Engineer: The target is the regulatory protein ArsR: MEQVNAILALAALAQSTRLETFRLLVRHEPDGLPAGDIARALAVPHNTMSTHLNILARAGLVSSERRSRLIVYRADVSRLRDLTLFLVQDCCGGNADLCAPLVEALNPCRSSEKVAP

The starting binder is a nanobody: QVQLVETGGGLVQPGGSLRLSCTASGFTFRYHLMNWVRQAPGKGLEWLSSISVFGGRALYADSVKGRFTISRDNAKNTLYLQMNSLQPDDTAVYFCAKDALYSDEGGMDYWGQGTQVTVSS

Computed backbone of the complex, before any changes:
Amino acid sequence: MEQVNAILALAALAQSTRLETFRLLVRHEPDGLPAGDIARALAVPHNTMSTHLNILARAGLVSSERRSRLIVYRADVSRLRDLTLFLVQDCCGGNADLCAPLVEALNPCRSSEKVAP
Amino acid sequence: QVQLVETGGGLVQPGGSLRLSCTASGFTFRYHLMNWVRQAPGKGLEWLSSISVFGGRALYADSVKGRFTISRDNAKNTLYLQMNSLQPDDTAVYFCAKDALYSDEGGMDYWGQGTQVTVSS
């Protein structure tokens, strides 16, 4: 990931509604949500939500697809992975004590146990 | 099966306060916007308040703005309504209601049996 794309992704997430939108869409993988459902879930006006979804999409953090009559949005988890790797890339070359807690915290089995319904 | 159980109603004098609770089960509580609605005797349902899935935004009807505060605890699957400065016109059955997902019109798809609030001298 190039630094300019990392800055764009971080800037897109640096707003409460956009951060919550991304987190909500991660919770709803792999199905995603229509824009109307996102707006209702976050209690924001539909036109405001459309603006935020455009910003997130331009940063590559969400994608959309047509399903019948609806446009459904999904989080782009690979963009999140790439951003995370960009941020911690130099960790592994220097200090295992710094990286090990982060790796443990991101373990899918631990995450599944914490988030399981 | 979706269950919503309201508690905390009762008799209170004008100007008093009550805190309502709603315990949810049978669905993933933290995925849904939650609502409080009421029904006064002989009247229709009145929407009072909504709270976003992360708890960061709340909406209020003008009739309760400034007097009522909605909150949620997603770890306990519980919705709350703090009601202050209660007046006789607040006498009603109070329901919590779950917002629908993937609905063409949106709206509330499930609510509980309600809890009675009576404001009287």

Where do they meet?

Analyst: Mainly along two helical stretches of the target, Ser16 to His28 and Ala35 to Leu42, and the adjoining loops. The binder's CDR1 lies by target Arg27 and His28, CDR2 covers the surface around Leu42, and CDR3 reaches Asp37 and Arg40. Numbering is sequential along each chain and follows no antibody scheme. All structures and outcomes here are computed predictions, with no binding measurements behind them.

Engineer: The starting design is our reference until something improves on it. What does p.Leu59Trp do in CDR2?

Analyst: It is predicted to weaken binding greatly. Binder Leu59 rests against target Ala43, whereas the tryptophan variant cannot be placed reliably on the target. The large ring may not fit, but that is only an inference.

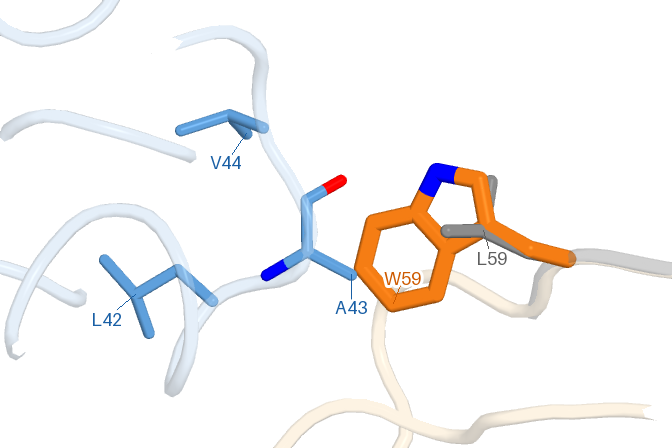
The p.Leu59Trp variant laid onto the reference pose, with the old side chain gray, the new one orange, and target Leu42, Ala43 and Val44 blue. These views use one predicted model apiece and draw its polar contacts as dashes; the text goes by what most predictions agree on, which may be fewer bonds.

Engineer: And p.Arg57Phe, in the same loop?

Analyst: That variant is predicted to bind far worse. Binder Arg57 hydrogen-bonds to target Thr17 and lies against Ala43 and Val44. With phenylalanine the binding arrangement is uncertain. The position plausibly needs a flexible chain with a polar tip, and the ring offers neither.

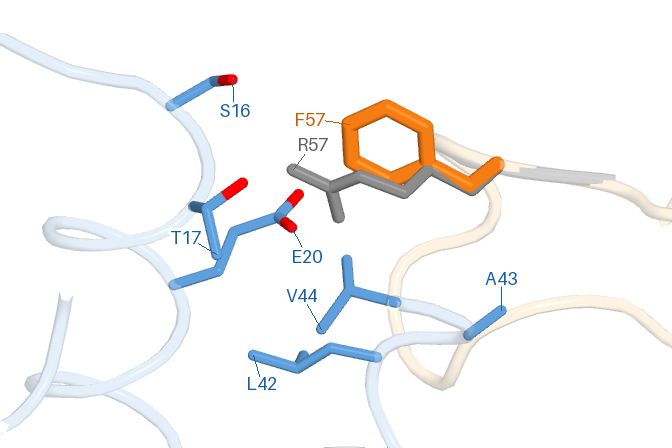
The p.Arg57Phe variant laid onto the reference pose, near target Thr17, Glu20, Ala43 and Val44.

Engineer: What about p.Arg30Trp in CDR1?

Analyst: It is predicted to be harmless, with no gain, so the reference stays. Binder Arg30 touches target Arg27 and hydrogen-bonds to it through the backbone, bringing two positive charges close. Tryptophan removes that repulsion and keeps the packing, but the hydrogen bond goes, as does binder Tyr31's packing against Arg27. These effects may cancel.

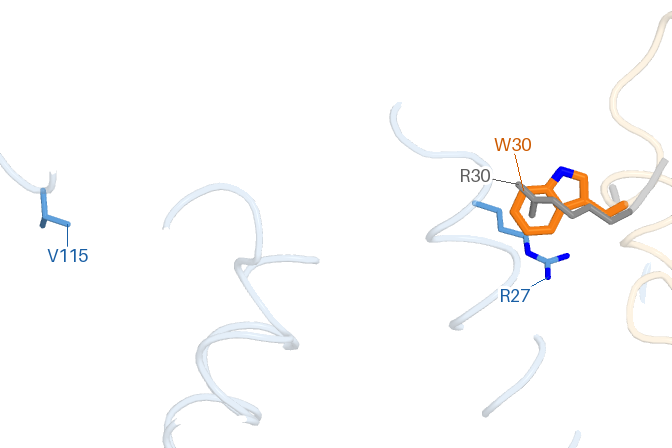
The replacement p.Arg30Trp, with target Arg27 and Val115.

Engineer: Next door, how does p.Tyr31Phe fare?

Analyst: It is predicted to leave binding about the same, and is not kept. Binder Tyr31 lies against target Arg27 and His28 and hydrogen-bonds to the Arg27 backbone. Phenylalanine preserves the packing without that bond, which suggests the hydroxyl adds little.

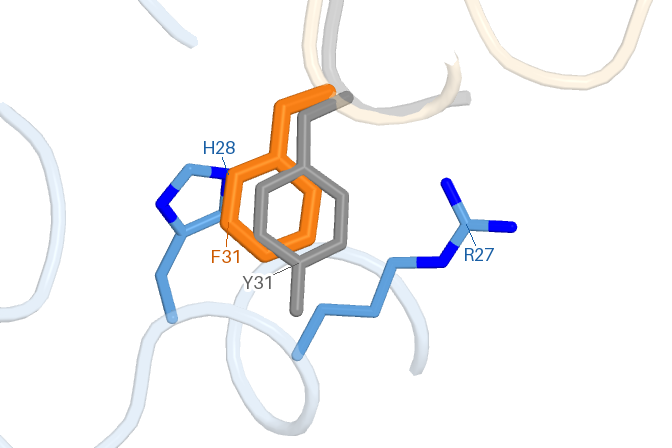
The replacement p.Tyr31Phe, with target Arg27 and His28.

Engineer: What happens with p.Phe54Leu in CDR2?

Analyst: This is predicted to be very harmful. Binder Phe54 nestles among target Glu20, Arg23, Leu24, Arg27 and Leu42, where leucines and the carbon stems of charged residues offer a nonpolar surface. The leucine variant has no dependable placement. Its smaller, branched side chain probably cannot cover that surface as a flat ring does.

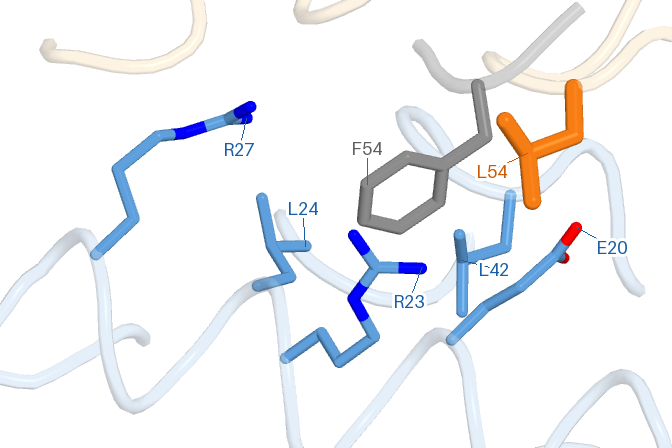
The replacement p.Phe54Leu, with target Glu20, Arg23, Leu24, Arg27 and Leu42.

Engineer: And p.Arg30Asp, back in CDR1?

Analyst: It is predicted to strengthen binding, and this variant becomes the reference. Binder Asp30 keeps the backbone hydrogen bond to target Arg27 and turns the like-charge pairing into a salt bridge. Since neutral tryptophan brings no gain here, the benefit likely comes from adding attraction while preserving the backbone bond.

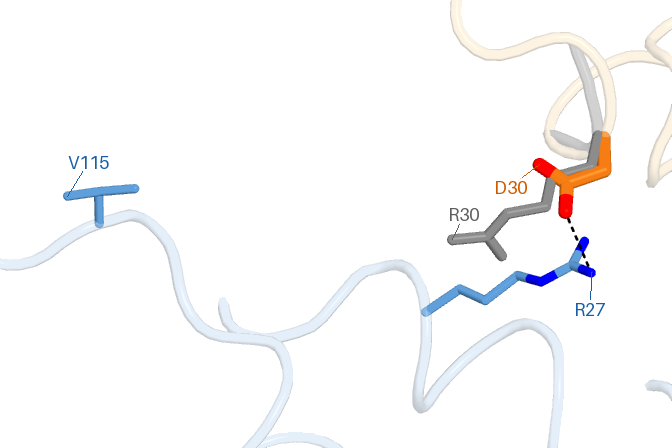
The replacement p.Arg30Asp, with target Arg27 and Val115.

Engineer: With binder Asp30 in place, what does p.Tyr31Asn do?

Analyst: The variant is predicted to bind about as well, so tyrosine stays. In this reference, binder Tyr31 leans on target Arg27 and His28. Asparagine retains only His28, while binder Leu101 gains contact with target Asp37. An aromatic ring seems optional at position 31.

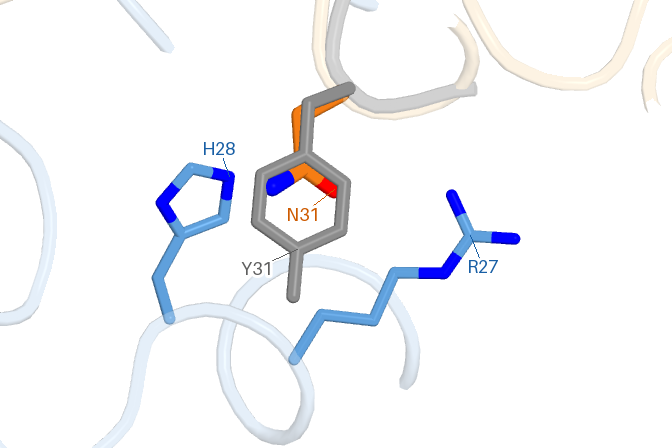
The replacement p.Tyr31Asn, with target Arg27 and His28.

Engineer: How does the trial of p.Tyr102Gly in CDR3 turn out?

Analyst: The glycine variant is predicted to bind better and is the new reference. Binder Tyr102 covers target Leu33 and Pro34 and hydrogen-bonds to the Gly32 backbone. Glycine gives up those contacts but keeps the backbone hydrogen bond to target Asp37, and binder Leu101 now settles against Asp37 too. Perhaps a more flexible loop seats more easily, though the contacts alone do not explain the gain.

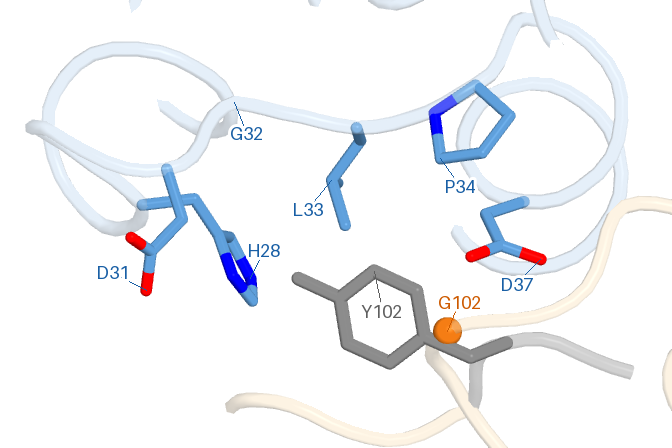
The replacement p.Tyr102Gly, with target Gly32, Leu33, Pro34 and Asp37.

Engineer: What about p.Tyr31Glu in CDR1?

Analyst: It is predicted to weaken binding sharply. Where tyrosine packs against target Arg27 and His28, glutamate only grazes them. Asparagine is tolerated, so losing the ring is unlikely to be the whole cause. A negative charge may be costly to shield from water here, or may be repelled by binder Asp30.

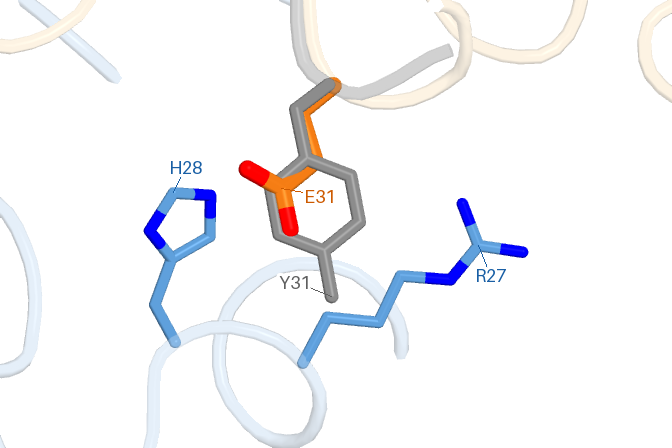
The replacement p.Tyr31Glu, with target Arg27 and His28.

Engineer: And p.Ser52Met in CDR2?

Analyst: That replacement is predicted to be highly harmful. Binder Ser52 sits against target Leu42, and with methionine no trustworthy arrangement of the complex emerges. A longer side chain may crowd a spot where the loop approaches the target closely.

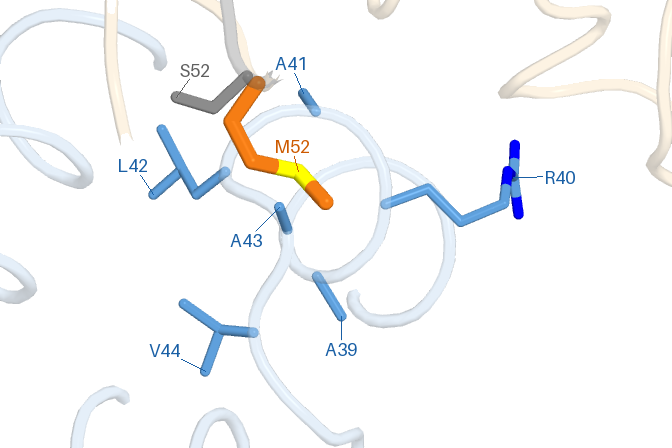
The p.Ser52Met variant laid onto the reference pose, beside target Ala39 through Val44.

Engineer: What does p.Phe54Tyr do in that loop?

Analyst: This variant is predicted to bind much worse. Like binder Phe54, tyrosine contacts target Glu20, Arg23 and Leu42, but it trades packing against Arg27 for a hydrogen bond to it. That bond may not repay the cost of putting a hydroxyl into a snug site. Together with the leucine result, this suggests a need for both ring shape and nonpolar character.

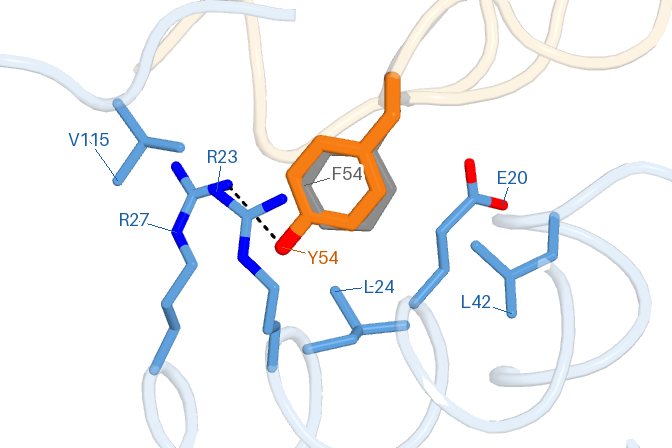
The replacement p.Phe54Tyr, with target Glu20, Arg23, Leu24, Arg27 and Leu42.

Engineer: How about p.Gly56Thr, also in CDR2?

Analyst: It is predicted to be helpful, and joins Asp30 and Gly102 in the reference. Binder Gly56 has no lasting contact with the target, whereas threonine both touches and hydrogen-bonds to target Glu20. A hydroxyl suits a carboxylate, so this short side chain probably supplies a useful contact that glycine cannot reach.

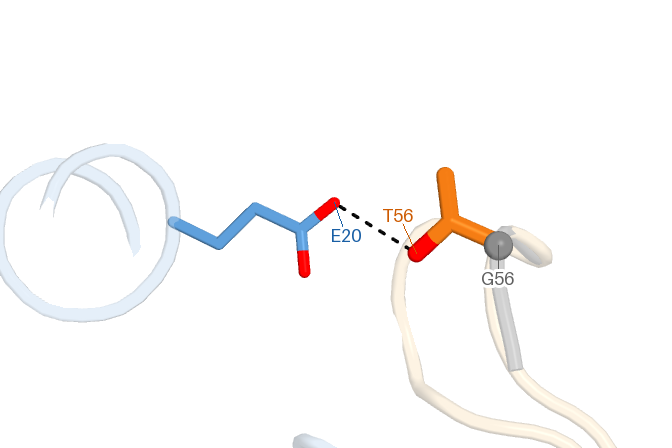
The replacement p.Gly56Thr, with target Glu20.

Engineer: What follows from p.Leu33Lys in the binder's CDR1?

Analyst: Lysine is predicted to weaken binding severely. Binder Leu33 packs against target Arg40 and Ala43, while lysine merely brushes Arg40 and Ala41. In CDR3, Ala100 loses its backbone bond to target Arg40, and Asp104 loses its contacts with target Pro34 and Gly36, although binder Leu101 gains one with target His28. A positive charge beside Arg40 plausibly unsettles this whole patch.

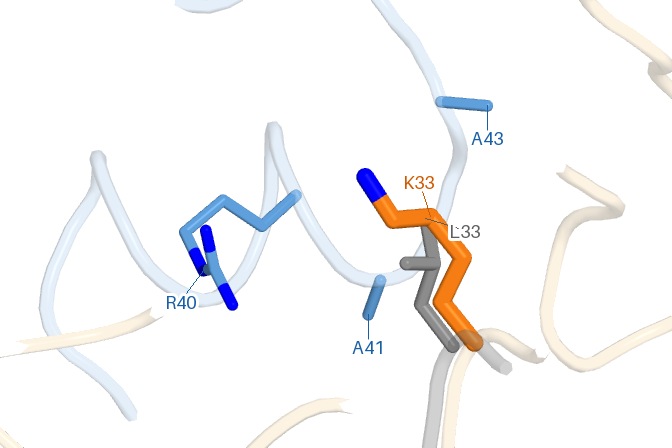
The replacement p.Leu33Lys, with target Arg40, Ala41 and Ala43.

Engineer: What does p.Tyr31Phe do on the present reference?

Analyst: Again it is predicted to be harmless without helping, and tyrosine stays. Phenylalanine keeps the packing against target Arg27 and His28 but loses the hydrogen bond to the Arg27 backbone and a contact with target Pro117. Neither appears to matter much.

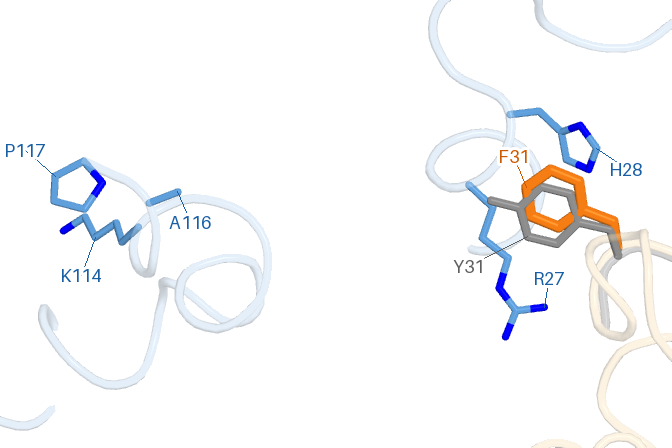
The replacement p.Tyr31Phe, with target Arg27, His28 and Pro117.

Engineer: And p.Ser103Val in CDR3?

Analyst: The valine variant is predicted to bind worse. Binder Ser103 only skims target Asp37 and Leu70, and valine skims Asp37 alone. The clearer losses lie elsewhere: binder Tyr31's hydrogen bond to target Arg27, and the packing of binder Leu33 and Leu101 against target Arg40 and Asp37, respectively. The branched side chain may reshape the loop and shift the binder.

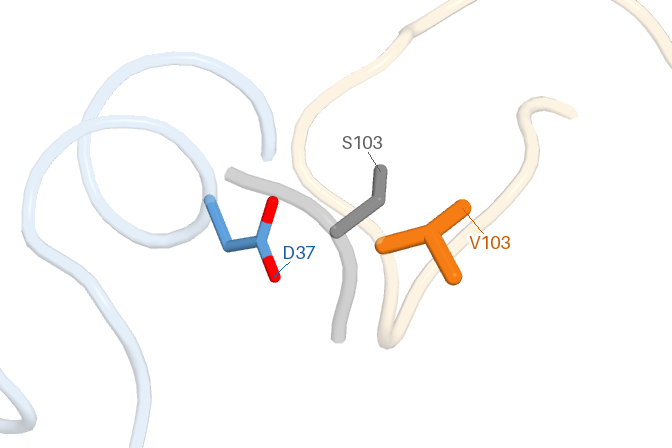
The replacement p.Ser103Val, with target Asp37.

Engineer: How does p.Asp99Asn fare, in the same loop?

Analyst: It is predicted to be very harmful. Binder Asp99 forms a salt bridge with target Arg40, while asparagine, similar in size but neutral, holds no stable contact. Binder Tyr31 also loses its bond to target Arg27 and its packing with His28, and binder Leu33 parts from Arg40. Binder Leu101 gains contact with His28 without making up the loss. The negative charge appears to anchor this region.

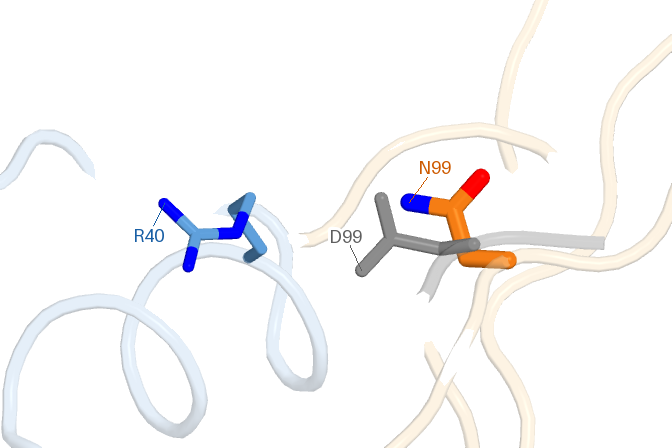
The replacement p.Asp99Asn, with target Arg40.

Engineer: What about p.Thr28Phe in CDR1?

Analyst: Binding is predicted to stay about the same, so the reference stands. Binder Thr28 makes no consistent contact, whereas phenylalanine reaches target Lys114, Val115 and Ala116. These lie near the chain's end, which may be too mobile to reward extra packing.

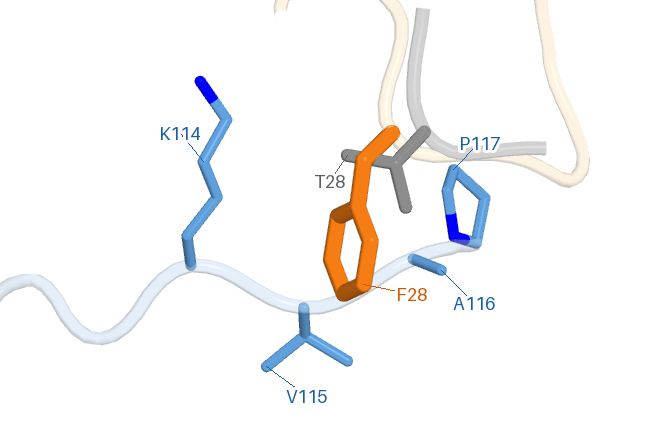
The replacement p.Thr28Phe, with target Lys114, Val115, Ala116 and Pro117.

Engineer: Which design ranks highest overall?

Analyst: The one carrying p.Arg30Asp, p.Gly56Thr and p.Tyr102Gly. It is predicted to bind far better than the start, and its interface is modelled with confidence. Its sequence is: QVQLVETGGGLVQPGGSLRLSCTASGFTFDYHLMNWVRQAPGKGLEWLSSISVFGTRALYADSVKGRFTISRDNAKNTLYLQMNSLQPDDTAVYFCAKDALGSDEGGMDYWGQGTQVTVSS

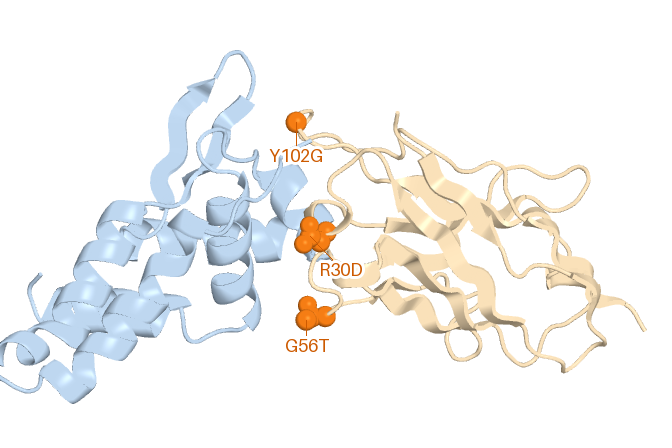
The whole final complex, with the target pale blue, the binder pale orange, and side chains that differ from the start as orange spheres.

Engineer: So what does this target want from a binder?

Analyst: The predictions favor acidic partners for two target arginines: binder Asp30 for Arg27 and binder Asp99 for Arg40. In CDR2 they favor phenylalanine at 54, a small residue at 52, and leucine at 59 against target Ala43. Binder Thr56 and Arg57 supply polar contacts, both engaging target Glu20 in the final design, with Arg57 also bonding to target Ser16 and Thr17. Binder Leu33 provides nonpolar packing beside target Arg40, and glycine suffices at 102, where the backbone bonds to target Asp37. Binder position 31 accepts each neutral side chain tried.

They disfavor, on the binder, lysine at 33, glutamate at 31, loss of the charge at 99, leucine or tyrosine at 54, and phenylalanine at 57. The bulkier side chains tried at 52, 59 and 103 are also predicted to be harmful, and extra packing against the target's tail brings no predicted gain.